Interviewer: How can a minibinder grip a strand's exposed edge, satisfying polar backbone groups while fitting the side chains around them? Our target is an M24 family metallopeptidase from an Anaerolineae bacterium.

Target: MDWGCIVDGYSSDITRTFAVGEIDAESRRMYETVKLANEQGVCASGPDVLCEAVDTAARDVIDDSGYGEYFIHRTGHGLGIEGHEPPSMMQGNTEPLRPGNLFTVEPGIYIPGKGGVRIEDDIYITETGYRCLTSFTRELITVG

Starting binder: QPYNLEVRFYLNYDEHGNKDYVLEIRYGGYRMHAIFLYSKDITKEEAEKQAEQVVELFIKEVQ

Designer: The binder lays its third strand along that edge, with its helix alongside. All structures and binding effects here are computed, not measured, and may be mistaken.

Interviewer: The first candidate is A34W. Binder A34, on that strand, touches target F18. Is the prediction better, worse or a tie?

Designer: Far worse. No reliable bound arrangement emerges, perhaps because the indole is too bulky to let the strands pair.

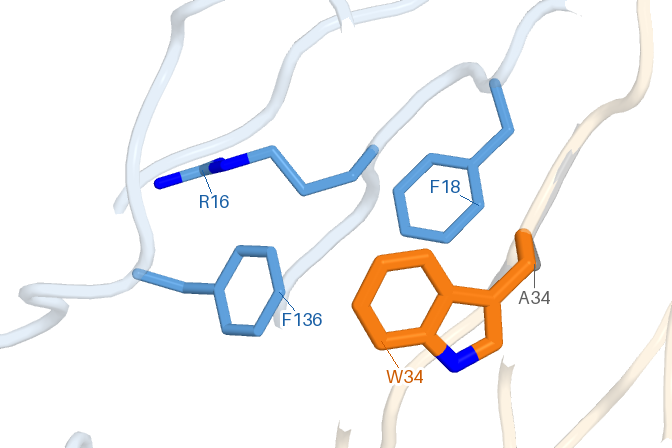
A34W near target R16, F18 and F136, with the old side chain gray, the new one orange and target residues blue. The close-ups each come from a single predicted structure, whose polar contacts are dashed; the text counts only contacts that most of the models share.

Interviewer: Next, I35V with S39Y. Binder I35 touches target T15, T17 and R118; loop residue S39 touches target I23 and hydrogen-bonds to D24. Are these likely to hurt?

Designer: Yes, predicted binding falls sharply. Valine keeps the backbone pairing but loses target T15, while tyrosine rests against target D24 without hydrogen bonding. Either loss could matter.

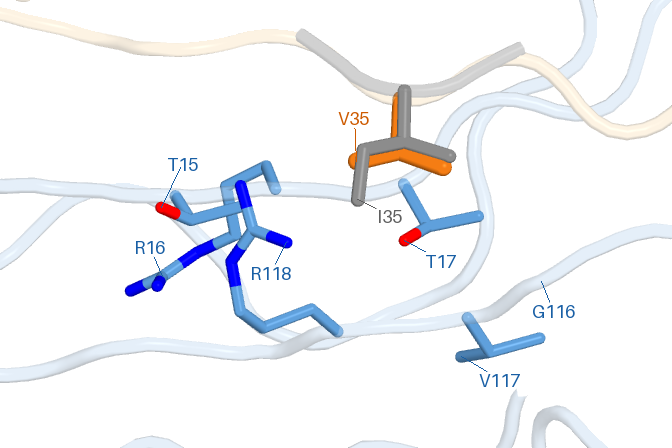
I35V beside target T15, T17 and R118.

Interviewer: A34R replaces the alanine against target F18. Which ranks higher, this or the current lead?

Designer: The lead is predicted to bind far more strongly. Arginine, like tryptophan, leaves the complex uncertain, suggesting there is little room here.

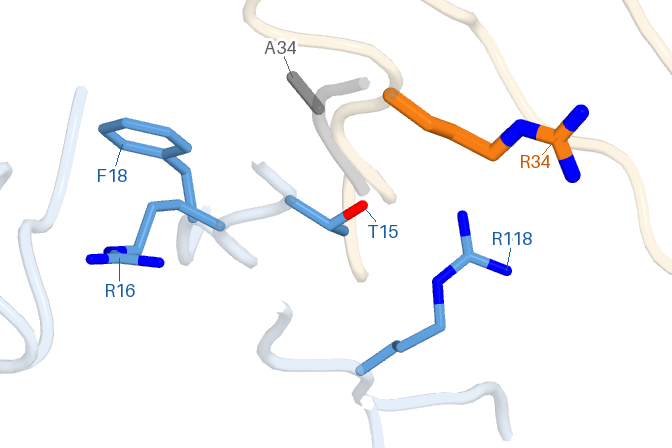
A34R near target R16, F18 and R118.

Interviewer: Binder L37, late in the strand, touches target T17, S27 and V117. Does L37I enhance binding?

Designer: No, predicted binding is about unchanged. Isoleucine keeps the backbone bonds and trades target V117 for A19, apparently an even exchange. Leucine stays.

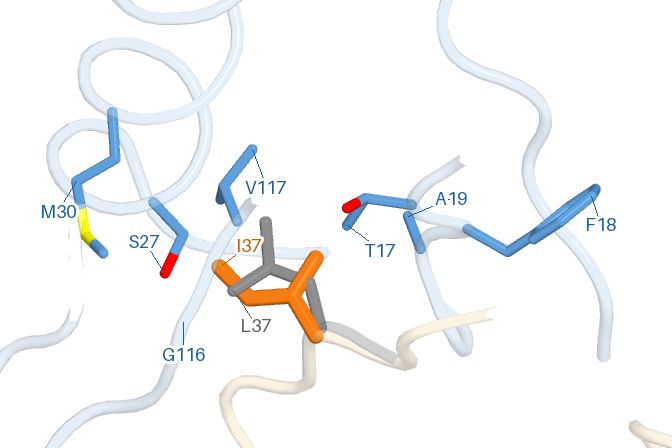
L37I among target T17, A19, S27 and V117.

Interviewer: Binder D20, on the second strand, has no lasting target contact. D20Y would impair recognition. True?

Designer: Not true; predicted recognition improves, making this the current lead. Tyrosine has no lasting contact either, so contacts don't explain it. It may stabilize the binder's sheet, since tyrosine suits strands better than aspartate.

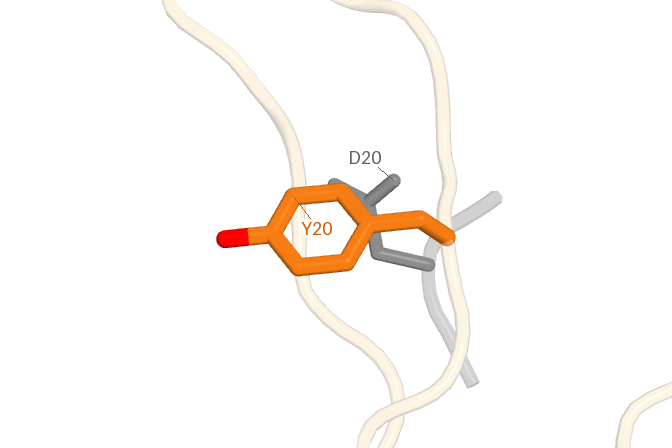
D20Y, with no target residue near enough to draw.

Interviewer: Now H33G with L37V. Binder H33 pairs with the backbone of target I14 and R16 and touches T15; L37 now also reaches target I23. Better, worse or tied?

Designer: Far worse in the prediction, with no dependable placement. Glycine may loosen the strand and valine may underfill leucine's space, but their effects can't be separated.

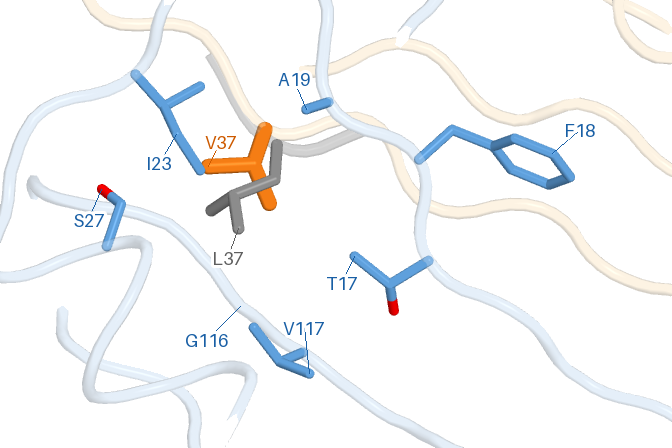
L37V near target T17, I23, S27 and V117.

Interviewer: Take L37M with Q50T. Besides replacing that leucine, it changes binder Q50, a helix residue touching target V143 and hydrogen-bonding to the G144 backbone. Any likely harm?

Designer: No, the predicted interaction stays about level, so the lead stands. Methionine trades target I23 for M30, plausibly another good hydrophobic fit. Threonine touches target V20 and V143, and binder Q53 takes over the G144 bond. Binder S39 loses its bond to target D24's side chain.

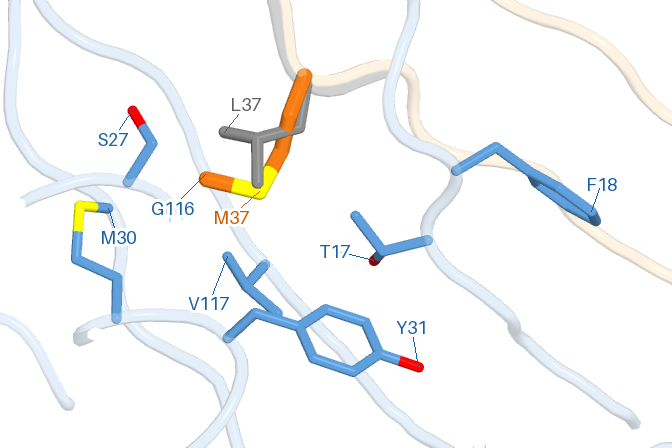
L37M among target T17, S27, M30 and V117.

Interviewer: How does N18V with I35E rank against the lead? Binder N18, on the second strand, touches target G113; I35 lies against target T15, T17 and R118.

Designer: The lead is predicted to be stronger. Valine still meets target G113. Glutamate gains a salt bridge to target R118 and a hydrogen bond to Y110, but abandons both threonines, and binder G29 loses its backbone bond to target S12. The new polar bonds may not repay the lost packing, though either mutation could be responsible.

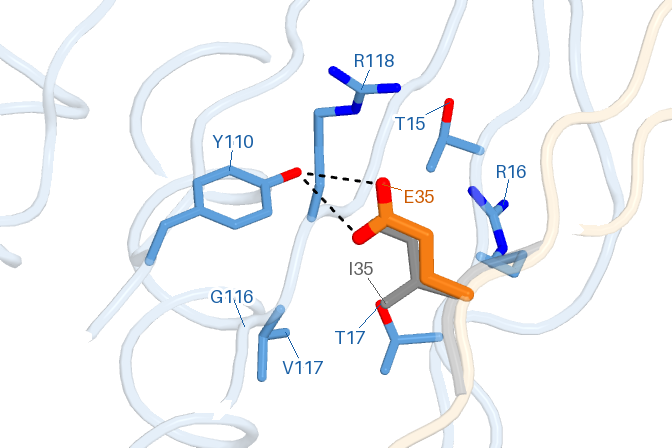
I35E near target T15, T17, Y110 and R118.

Interviewer: Binder L37 also forms backbone hydrogen bonds with target F18 and V20. Does L37P enhance binding?

Designer: No, it greatly reduces predicted binding, and the binder finds no convincing position. Proline lacks an amide hydrogen and restricts the backbone, probably breaking the pairing.

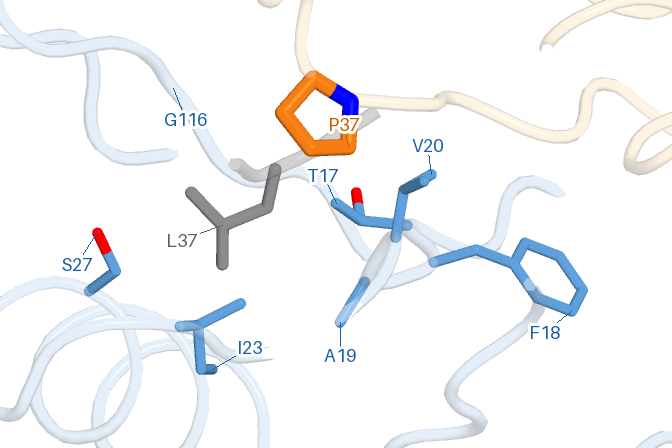
L37P near target T17, F18 and V20.

Interviewer: Binder R31 pairs with target S12 and I14 and forms a salt bridge with D13; L37 sits against target I23 and V117. R31Y with L37Q would impair recognition. True?

Designer: True, predicted recognition suffers badly, and the complex is unresolved. Tyrosine cannot form the salt bridge, and glutamine brings polarity into a largely nonpolar spot. Either might be enough.

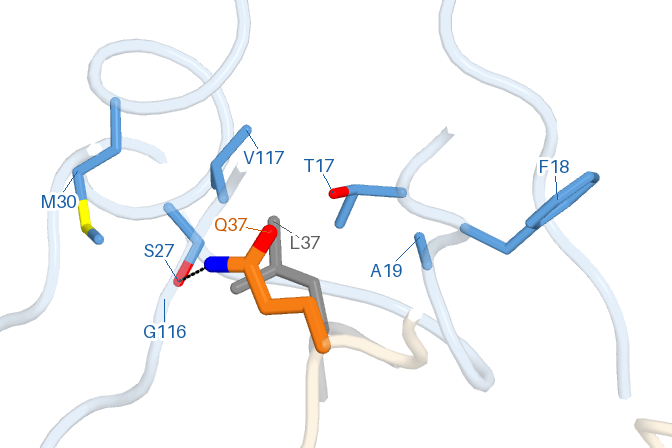
L37Q near target T17, S27, M30 and V117.

Interviewer: On the binder's helix, Q53 touches target V143 and E61 touches target F136. How would you tag Q53K with E61D?

Designer: Better, by prediction, and both join D20Y in the current lead. Lysine only grazes target V143, aspartate stays against F136, and binder Y30 gains target W3. That aromatic contact might help, but it also appears with the weaker N18V and I35E pair, so the cause remains unclear.

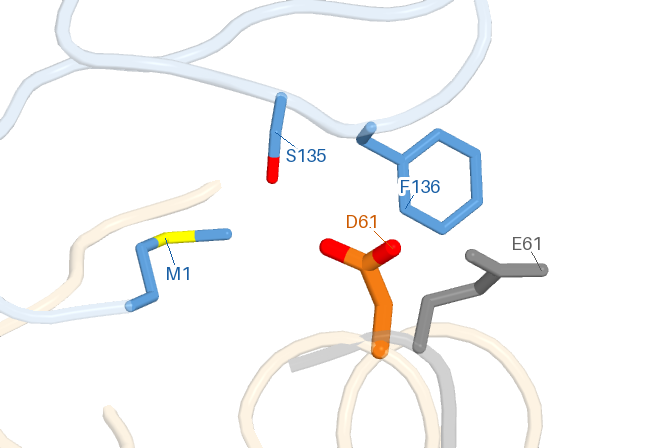
E61D near target M1, S135 and F136.

Interviewer: Binder S39 touches target I23 and hydrogen-bonds to both backbone and side chain of D24. Is S39P likely to hurt?

Designer: Yes, predicted binding weakens. Proline meets target V20 instead, and binder Y30 loses target W3. With neither hydroxyl nor amide hydrogen, proline probably leaves the loop less anchored.

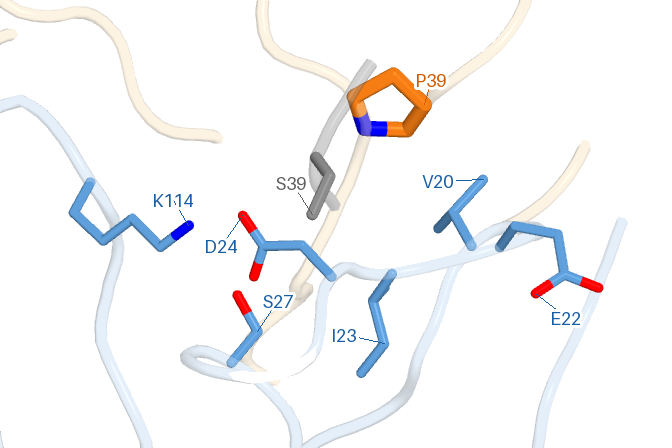
S39P near target V20, I23 and D24.

Interviewer: Binder I42, in the same loop, rests on target V20. Which is stronger, I42F or the lead?

Designer: The lead, by a wide predicted margin. Phenylalanine still touches target V20, but binder S39 loses target I23 and its bond to the D24 side chain. The larger ring may displace the loop.

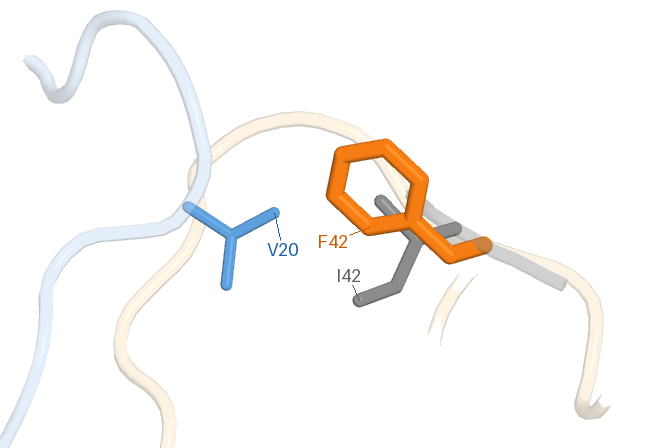
I42F beside target V20.

Interviewer: Does H33K with Y38T enhance binding? Binder H33 touches target T15, while loop residue Y38 only brushes target V20, I23 and K114.

Designer: No, predicted binding drops steeply. Threonine remains peripheral. Lysine keeps the backbone pairing but loses target T15 and puts positive charge near R118, while binder S39 again loses a bond to target D24. Repulsion is plausible, though lysine's effect isn't isolated.

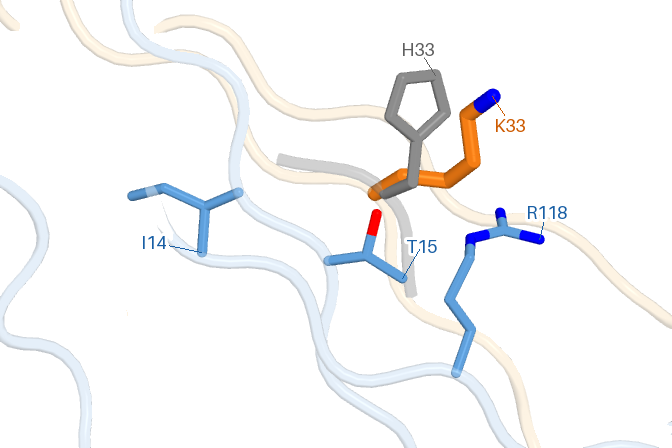
H33K near target I14, T15 and R118.

Interviewer: Binder N4 sits in a loop without steady contact with the target. N4G would impair recognition. True?

Designer: Not true; predicted recognition holds about steady. Glycine also stays clear of the target, which may explain the indifference. Asparagine is kept.

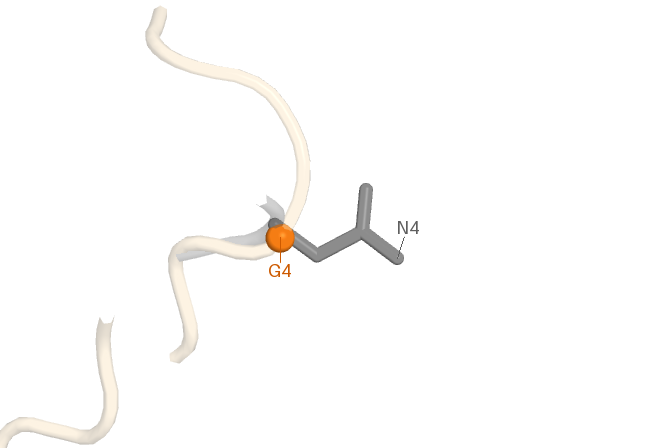
N4G, with no target residue close enough to show.

Interviewer: Consider H33K with S39P, replacing the binder's histidine on target T15 and its serine bonded to target D24. Better, worse or a tie?

Designer: Far worse, as modelled. Lysine retains the pairing without target T15, and proline merely skims target V20. S39P alone costs less, suggesting lysine adds its own penalty. No close charge clash appears here, so lost packing may contribute.

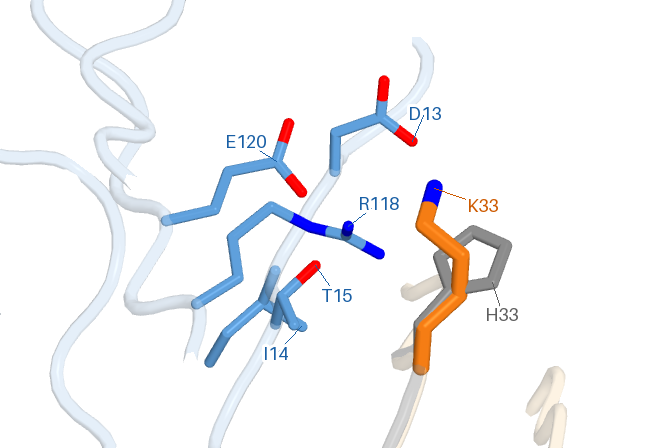
H33K near target D13, T15, R118 and E120.

Interviewer: Which design is best overall?

Designer: The one carrying D20Y, Q53K and E61D, predicted to bind far better than the start.

Final binder: QPYNLEVRFYLNYDEHGNKYYVLEIRYGGYRMHAIFLYSKDITKEEAEKQAEKVVELFIKDVQ

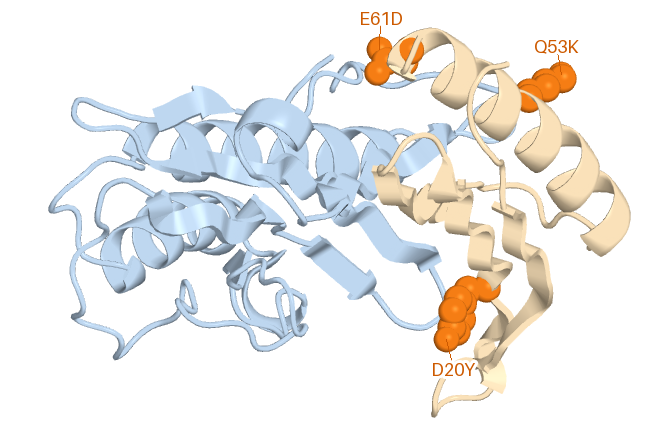
The final complex, target pale blue and binder pale orange, with side chains that differ from the start as orange spheres.

Interviewer: What does this target want from a binder?

Designer: The predictions favor unbroken backbone pairing, through binder positions 31, 33, 35 and 37, with the target stretch from S12 to V20. They favor a small residue at 34 and a hydrophobic one of leucine's size at 37, where isoleucine and methionine appear tolerated. Less certainly, since these changed only in pairs, they favor binder R31 opposite target D13, H33 on target T15, and I35 across the target's threonines.

In the loop, they prefer serine at 39 for bonding to target D24, and isoleucine at 42. Binder M32, V54, L57 and F58 cover target I14, F18, F136 and I141 with nonpolar side chains, though alternatives are untested. The predictions discourage bulk at 34 or 42, proline at 37 or 39, and probably lysine at 33.